Engineer: The target is a DUF4180 domain-containing protein from unclassified Clostridioides, and the binder is an antibody Fv. Residues are counted straight along each chain as shown. H: marks the heavy chain, L: the light chain, and a residue without a prefix belongs to the target.

Target sequence: MNYDIREQKDKKYIFVDSKFSNEEEIMDIISLCMEHGTDYLMFSKNSLTDDFFNLKTGLAGITIQKFINYRIQVAAIVDDKNRINKRFSELVLELNKSNNFRLFDNFEDAKNYILNLK

Starting heavy and light chains: VH: EVQLVESGGGLVQPGGSLRLSCAASGFDFLFSIIHWVRQAPGKGLEWVAVILGFDGYTAYADSVKGRFTISADTSKNTAYLQMNSLRAEDTAVYYCARNPLTQPGSLAYWGQGTLVTVSS VL: DIQMTQSPSSLSASVGDRVTITCRASQDIIKGLAWYQQKPGKAPKLLIYSADRLQSGVPSRFSGSGSGTDFTLTISSLQPEDFATYYCQQHYLTTLTFGQGTKVEIK

Predicted complex (target, then binder):
């Protein structure tokens, strides 16, 4: 798994640049956060696969539920808006009601979001 | 107010079929994870099936796979458990339970249960 | 299948006692473990999720601990309303499994 540990303004987060496709891989990422003592995670633009955006696979729902249950706050970069269809955008609106799991179209906005979380 | 209400239980012969309903109110069913959990008389809890309301993903316990089908009608805020080829060991109180998709927790909301008795 | 084994199957205790119930998973489930309380004729009530997170509205005398395969539910000072059956349940996978239950009885 490709990742690095980033720290700025005394806030540490994990930057993941690897794809994931199942619960086991999601739980490995959660374990990584626990190992490094952080509850903050950023997914690169390369990490979310087409299966994540295909709601029929269940991958988005499973991913979101797992990170929320472990209280890991996630910022995910999605720089191609064409991957977010009308139905997926309904999920995005629901996610934006809280600070648990959010999508951003660029790294700087994702980073600023994480750095301003409490 | 959050409520889950099961219905459709009753007495059925072995080999028969029954459809349970789980009517939800007080929350958006679309952003919910709905489980069926059963409890045989005097026994412990046994997980049966799950459906993710938003995308329709489903999974089943091995003991019911191929015989039971979980489904949802989000326009009616209702989940269903279609139970086919019923056996005596399927006799139990059947609960539906909810885990919110976007909030932490596990099965925080439960219905009252509905009794299914499989007997000659 | 992830098997969950609770210990003991039953115990007797007095009001005010410290009660400890254990749950062992057949594989590493990290912290994907919940605890439920169930009284006769009622649906289960969620107490603890993710091994050590107290559910909203649950009294602070309930606490959870553990990671990996071994988990503990503790009631620091047993109250009359705490006589019930307790279940552990893994939520490491979306295919859940429950322990067999532990009945806590009045001594």
């Amino acid at each position: 798994m490709n990742y690095d540990i980033r720290e700025q303004k005394d806030k540490k987060y994990i930057f993941v640049d690897s794809k994931f496709s199942n619960e086991e891989e999601i739980m490995d990422i959660i374990s990584l956060c626990m190992e490094h003592g952080t509850d903050y995670l950023m997914f690169s633009k390369n990490s979310l696969t087409d299966d994540f955006f295909n709601l029929k696979t269940g991958l988005a729902g499973i991913t979101i539920q797992k990170f929320i249950n472990y209280r890991i706050q996630v910022a995910a970069i999605v720089d191609d808006k064409n991957r977010i269809n009308k139905r997926f955008s309904e999920l995005v609106l629901e996610l934006n009601k809280s600070n648990n799991f959010r999508l951003f179209d660029n790294f700087e906005d994702a980073k600023n979001y994480i750095l301003n979380l409490k | 107010e959050v409520q889950l209400v099961e219905s459709g239980g009753g007495l059925v012969q072995p080999g028969g079929s029954l459809r349970l309903s789980c009517a939800a109110s007080g929350f958006d069913f679309l952003f919910s994870i709905i489980h069926w959990v059963r409890q045989a008389p005097g026994k412990g809890l046994e997980w049966v099936a799950v459906i993710l309301g938003f995308d329709g993903y489903t999974a089943y316990a091995d003991s019911v796979k191929g015989r039971f089908t979980i489904s949802a009608d989000t326009s009616k805020n209702t989940a269903y458990l279609q139970m086919n080829s019923l056996r005596a060991e399927d006799t139990a109180v059947y609960y539906c339970a909810r885990n919110p998709l976007t909030q932490p927790g596990s099965l925080a909301y439960w219905g009252q249960g509905t009794l299914v008795t499989v007997s000659s | 299948d992830i098997q969950m084994t609770q210990s003991p199957s039953s115990l007797s205790a007095s009001v005010g006692d410290r009660v400890t119930i254990t749950c062992r998973a057949s594989q590493d489930i990290i912290k994907g473990l919940a605890w439920y309380q169930q009284k006769p004729g009622k649906a289960p009530k969620l107490l603890i999720y993710s091994a050590d997170r107290l559910q909203s509205g649950v009294p602070s005398r309930f606490s959870g601990s553990g990671s990996g395969t071994d988990f503990t539910l503790t009631i620091s000072s047993l109250q009359p309303e705490d006589f019930a059956t307790y279940y552990c349940q893994q939520h490491y996978l979306t295919t859940l499994t429950f322990g067999q239950g532990t009945k806590v009885e009045i001594k």

How does the starting design sit?

Analyst: Every structure and every outcome we discuss is a computer prediction, and none of it has been measured. In the starting model, both chains lie across a largely helical surface. On the heavy side, H:Phe54 packs among Leu55, Arg87, Glu90 and Leu91, while its backbone hydrogen-bonds to Arg87. H:Leu52 and H:Leu101 both rest on Gly61, H:Tyr57 covers Thr57 and Gly58, and H:Asp55 sits against Leu55.

The light chain takes the other side. L:Ile30 and L:Tyr92 pack on Met27, L:Lys31 lies along Met34 and Tyr70, and L:Thr94 hydrogen-bonds to Glu23 through both its backbone and its side chain. This design is the first baseline.

Engineer: The first round takes H:Asn99→Thr, in the third heavy-chain loop. What happens?

Analyst: Predicted binding is unchanged, so the baseline stays. H:Asn99 only grazes Gln65 and Asn69. H:Thr99 packs on Gln65 instead, and H:Leu101 also reaches Gln65. Both side chains are small and polar, which probably explains why the swap costs nothing and gains nothing.

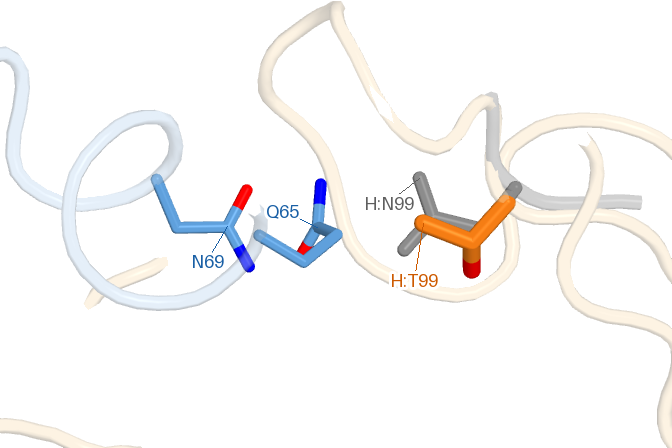
H:Asn99→Thr in close-up, with the old side chain in gray, the new one in orange, and target residues Gln65 and Asn69 in blue. Only one of the repeated predictions is pictured each time, with dashes for its possible hydrogen bonds; some don't hold up in repeat predictions, and the text doesn't count them.

Engineer: Next is L:Ile30→Val, in the first light-chain loop.

Analyst: This round also leaves predicted binding unchanged, and the baseline stands. L:Ile30 packs on Met27; L:Val30 keeps that contact and adds Met34. Valine is slightly smaller but just as greasy, so it likely suits these two methionines about as well.

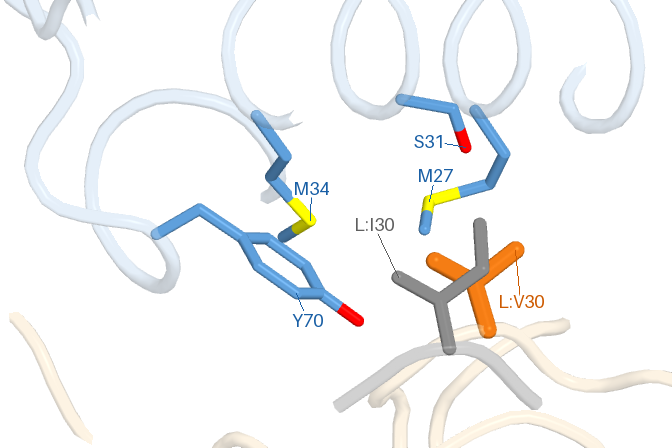
L:Ile30→Val in close-up, with target residues Met27, Ser31, Met34 and Tyr70.

Engineer: What about L:Thr94→Asn, in the third light-chain loop?

Analyst: Predicted binding is reduced, and the baseline is kept. L:Thr94 holds Glu23 with two hydrogen bonds, one from its backbone and one from its side chain. L:Asn94 keeps the backbone bond but merely packs against Glu23 with its side chain. New contacts from H:Leu101 to Gln65 and from H:Pro104 to Arg71 don't make up the difference. The missing side-chain bond to a charged residue is the likely cost.

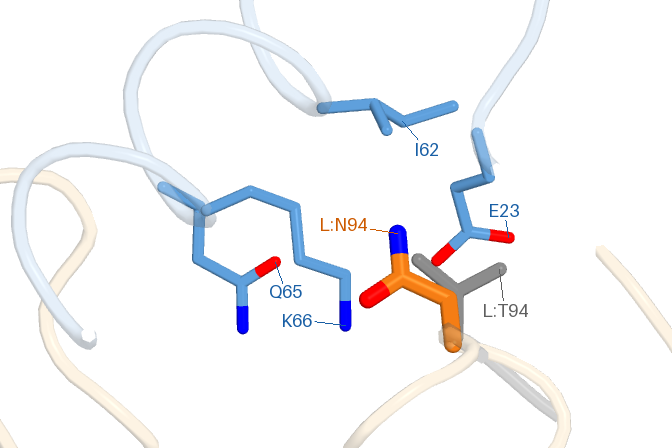
L:Thr94→Asn in close-up, with target residues Glu23, Ile62, Gln65 and Lys66.

Engineer: Back to the first light-chain loop, with L:Ile30→Trp.

Analyst: Reduced again, by prediction, so the baseline doesn't move. L:Ile30 packs on Met27, whereas L:Trp30 loses that residue and only brushes Met34. Tryptophan is far larger than isoleucine, and the space here is probably too tight for it.

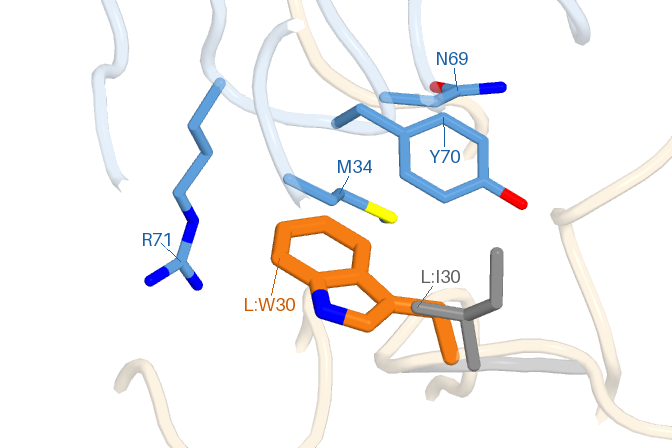
L:Ile30→Trp in close-up, the old binder laid onto the new pose, with target residues Met34, Asn69, Tyr70 and Arg71.

Engineer: Now a heavy-chain edit in the second loop: H:Tyr57→Asp.

Analyst: Predicted binding is reduced, and the baseline remains. H:Tyr57 lays its ring over Thr57 and Gly58, but H:Asp57 has no lasting contact with the target. The disturbance spreads: H:Phe54 trades Leu91 for Gly61, and L:Leu93 comes away from Glu23. A short, charged side chain can't replace the broad surface of a tyrosine, which is the likeliest reason.

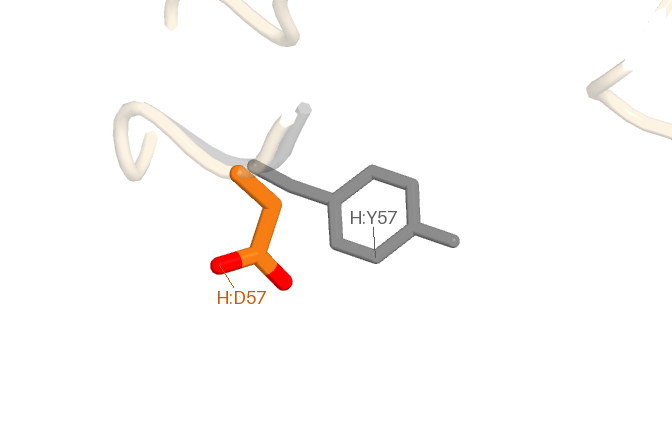
H:Tyr57→Asp in close-up, the old binder laid onto the new pose, with no target residue close enough to be drawn.

Engineer: Same loop, H:Leu52→Ala.

Analyst: This one leaves predicted binding greatly reduced, and the baseline stays. H:Leu52 packs on Gly61. With H:Ala52, the model doesn't settle on a placement that can be trusted, so there are no new contacts worth comparing. The inference is that leucine's bulk fills space beside Gly61 that alanine leaves empty.

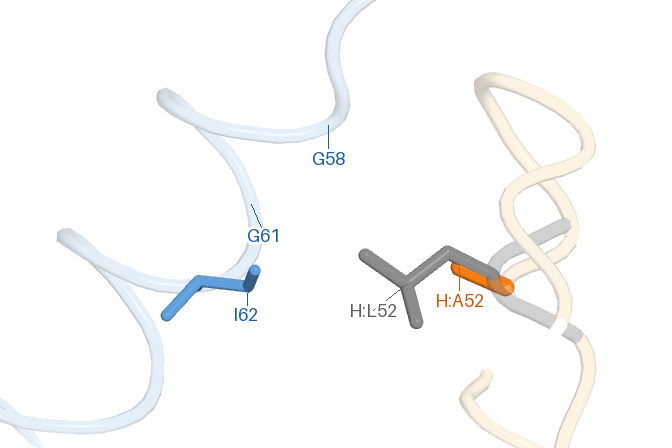
H:Leu52→Ala in close-up, with target residues Gly58, Gly61 and Ile62.

Engineer: The next round changes a glycine, L:Gly32→Val, in the first light-chain loop.

Analyst: Predicted binding is reduced, so the baseline is untouched. L:Gly32 gives Tyr70 a backbone hydrogen bond. L:Val32 packs on Tyr70 but no longer makes that bond. L:Ile30 shifts from Met27 to Tyr70, and across the interface H:Leu101 leaves Gly61 and H:Pro104 leaves Ile68. Glycine has no side chain to get in the way, so the added bulk probably pushes the loop out of place.

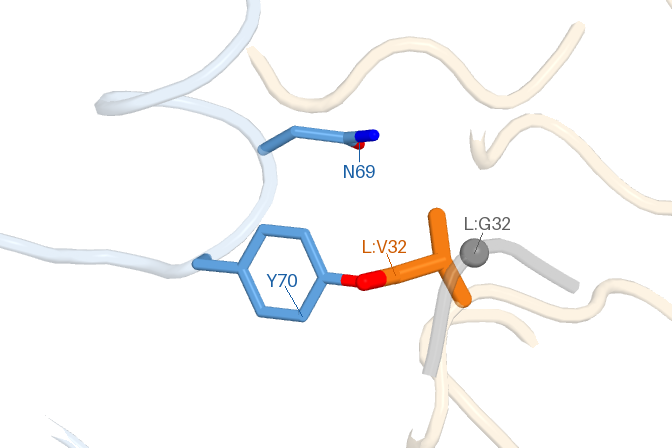
L:Gly32→Val in close-up, with target residues Asn69 and Tyr70.

Engineer: And L:Ile30→His?

Analyst: Predicted binding is reduced, and the baseline holds. The contact list hardly shows why: L:His30 still packs on Met27, as isoleucine does, and H:Phe54 even picks up Gly61. Polarity is a plausible reason, since histidine is a poorer partner for methionine than a purely greasy side chain.

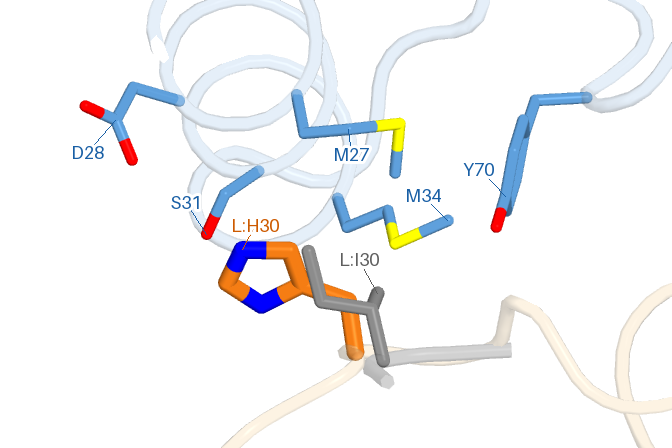
L:Ile30→His in close-up, with target residues Met27, Asp28, Ser31, Met34 and Tyr70.

Engineer: One position along, L:Lys31→Ile.

Analyst: Predicted binding is improved, and this design becomes the new baseline. L:Lys31 packs on Met34 and Tyr70; L:Ile31 keeps only Tyr70. Its neighbors rearrange, though. L:Ile29 gains a backbone hydrogen bond to Tyr70, L:Ile30 moves from Met27 onto Tyr70, and H:Thr102 packs on Leu95. L:Tyr49 gives up its hydrogen bond to Arg71. A greasy side chain likely sits more comfortably against the tyrosine ring than a charged lysine does.

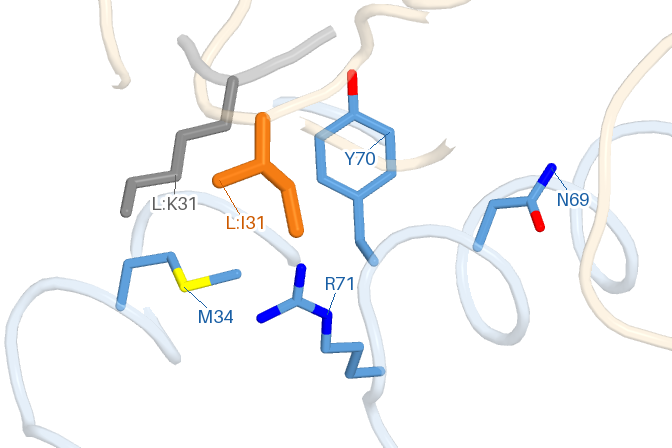
L:Lys31→Ile in close-up, with target residues Met34, Asn69, Tyr70 and Arg71.

Engineer: With L:Ile31 now in the baseline, the next edit is L:His91→Asp, in the third light-chain loop.

Analyst: Predicted binding is unchanged, so the baseline keeps its histidine. L:His91 makes a backbone hydrogen bond to Lys66 and packs on Asn69. L:Asp91 keeps the first and drops the second. The retained bond comes from the backbone, which may be why the side chain matters little here.

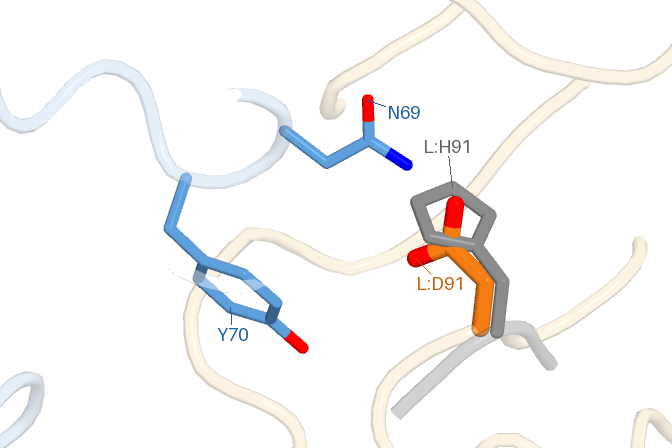
L:His91→Asp in close-up, with target residues Asn69 and Tyr70.

Engineer: Then a second edit at the position that has just changed: L:Ile31→Leu.

Analyst: Reduced, according to the prediction, so L:Ile31 stays in the baseline. L:Leu31 actually touches more, packing on both Met34 and Tyr70 where isoleucine has Tyr70 alone. But the surroundings suffer: L:Ile29 loses its backbone hydrogen bond to Tyr70, L:Ile30 loses Met34, and H:Thr102 loses Leu95. Leucine and isoleucine are equally greasy and similar in size, so the difference probably lies in their shape.

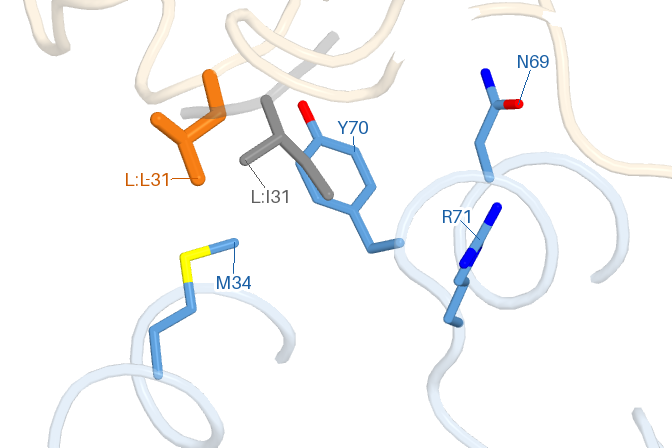
L:Ile31→Leu in close-up, with target residues Met34, Asn69, Tyr70 and Arg71.

Engineer: L:Thr94 also comes up again, this time as L:Thr94→His.

Analyst: Predicted binding is unchanged, and the baseline stays as it is. L:His94 keeps both of threonine's hydrogen bonds to Glu23, backbone and side chain, and adds packing on Glu23 and Ile62. Asparagine lost the side-chain bond here and did worse, so that bond seems to be what counts. The extra packing brings no visible gain.

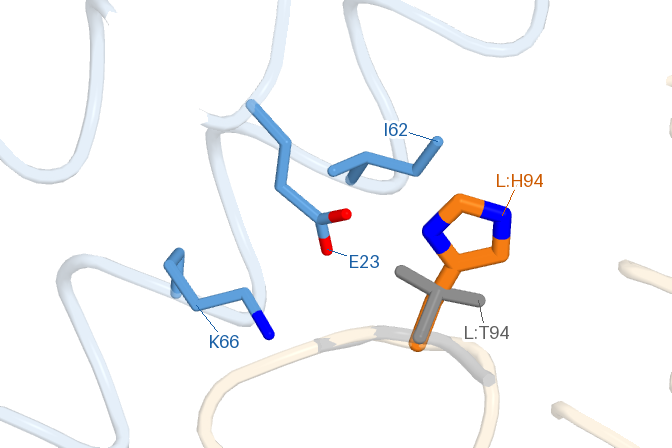
L:Thr94→His in close-up, with target residues Glu23, Ile62 and Lys66.

Engineer: Next, H:Gly53→Glu, in the second heavy-chain loop.

Analyst: Predicted binding is reduced, and the baseline is retained. Neither H:Gly53 nor H:Glu53 has a steady contact with the target, and the one change elsewhere is a gain, H:Leu101 packing on Ile64. The contacts don't explain this result.

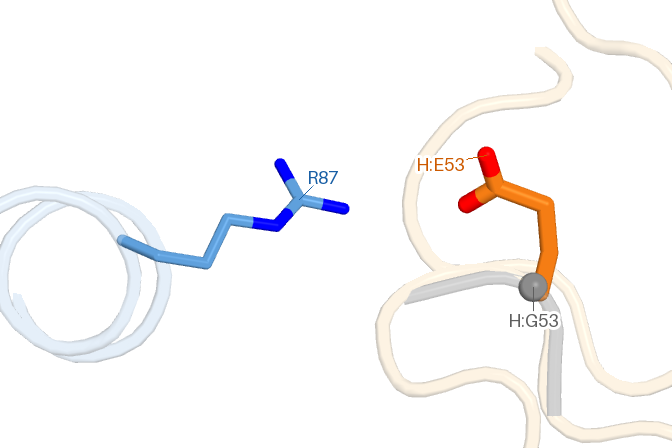
H:Gly53→Glu in close-up, with target residue Arg87.

Engineer: L:Ile30 again, now beside L:Ile31: L:Ile30→Leu.

Analyst: Predicted binding is unchanged, and the baseline keeps isoleucine. In this baseline L:Ile30 packs on Ser31, Met34 and Tyr70, and L:Leu30 touches the same three. The two side chains are equally greasy and about the same size, which fits the tie.

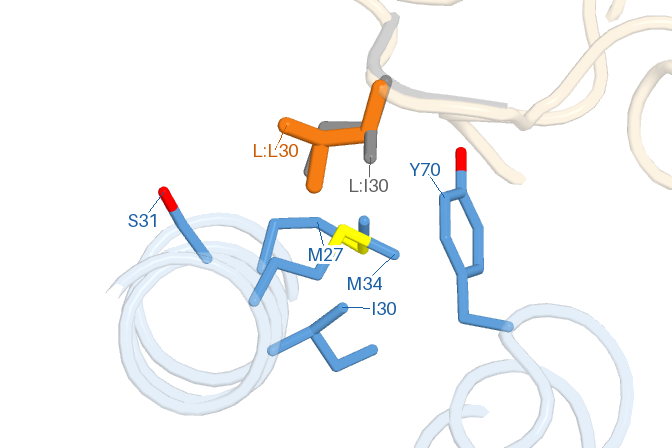
L:Ile30→Leu in close-up, with target residues Met27, Ile30, Ser31, Met34 and Tyr70.

Engineer: And L:Ile30→Val, which was tried on the starting design, is repeated on this baseline.

Analyst: This time predicted binding is greatly reduced, so the baseline stands. L:Val30 keeps Met34 and Tyr70 but loses Ser31. Valine is smaller, and now that this residue lies against Tyr70, the missing bulk may matter more than before. One lost contact is still a thin explanation for so large a drop. The safer lesson is that an edit's effect can depend on its neighbors.

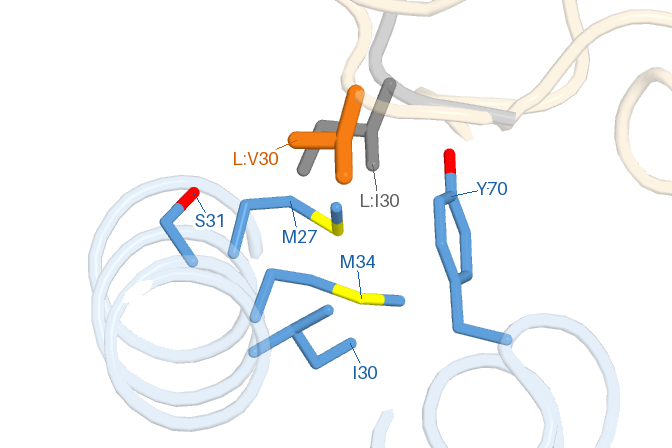
L:Ile30→Val on the newer baseline in close-up, with target residues Met27, Ile30, Ser31, Met34 and Tyr70.

Engineer: Now H:Asp55→Glu, in the second heavy-chain loop.

Analyst: Predicted binding is improved, and this design takes over as the baseline. H:Asp55 only packs on Leu55. H:Glu55 keeps that contact, and its side chain adds a hydrogen bond to the backbone of Gly61. Nearby, H:Thr102 exchanges its packing on Leu95 for a hydrogen bond to Glu94, and the backbone of H:Gln103 bonds to Gln65. Glutamate carries the same charge as aspartate on a longer side chain, and that extra reach is the likely advantage.

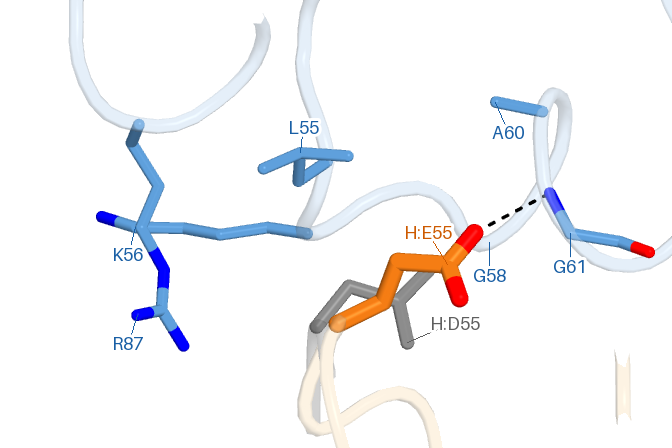
H:Asp55→Glu in close-up, with target residues Leu55, Lys56, Gly58, Ala60, Gly61 and Arg87.

Engineer: Where does that leave the design overall?

Analyst: That baseline is the overall best. It carries two edits, L:Lys31→Ile + H:Asp55→Glu, and its predicted binding is greatly improved over the start. The model is confident of the interface, though whether the antibody really binds is unknown.

Final heavy and light chains: VH: EVQLVESGGGLVQPGGSLRLSCAASGFDFLFSIIHWVRQAPGKGLEWVAVILGFEGYTAYADSVKGRFTISADTSKNTAYLQMNSLRAEDTAVYYCARNPLTQPGSLAYWGQGTLVTVSS VL: DIQMTQSPSSLSASVGDRVTITCRASQDIIIGLAWYQQKPGKAPKLLIYSADRLQSGVPSRFSGSGSGTDFTLTISSLQPEDFATYYCQQHYLTTLTFGQGTKVEIK

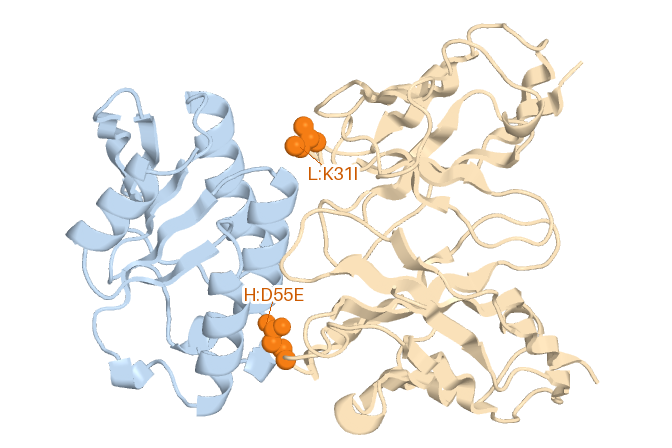
The whole final complex, with the target in pale blue, the binder in pale orange, and the side chains that differ from the start as orange spheres.

Engineer: So what does this target want from a binder?

Analyst: On the heavy side, the predictions favor greasy bulk at H:52 beside Gly61, since alanine there does great damage, and a broad aromatic at H:57 over Thr57 and Gly58, where aspartate fails. H:55 favors an acid long enough to reach the backbone of Gly61. H:Phe54 fills the area around Leu55, Arg87 and Leu91, but it is never varied, so its importance is only inferred from its contacts.

On the light side, Tyr70 is the center. L:31 favors isoleucine over both lysine and leucine, so greasiness alone isn't enough. L:32 favors glycine over valine. L:30 favors a medium-sized greasy side chain: leucine matches isoleucine, while tryptophan and histidine fall short on the starting design. Valine is tolerated there but not once L:Ile31 is present. At L:94, the side chain should hydrogen-bond to Glu23, as threonine and histidine do.

H:99 and L:91 look forgiving in the single swap tried at each. What the predictions warn against is shrinking H:52, putting a short charged residue at H:57, crowding L:30 or L:32, and adding an acid at H:53, though the reason for that last one remains unclear. They also favor retesting old edits whenever a neighbor changes.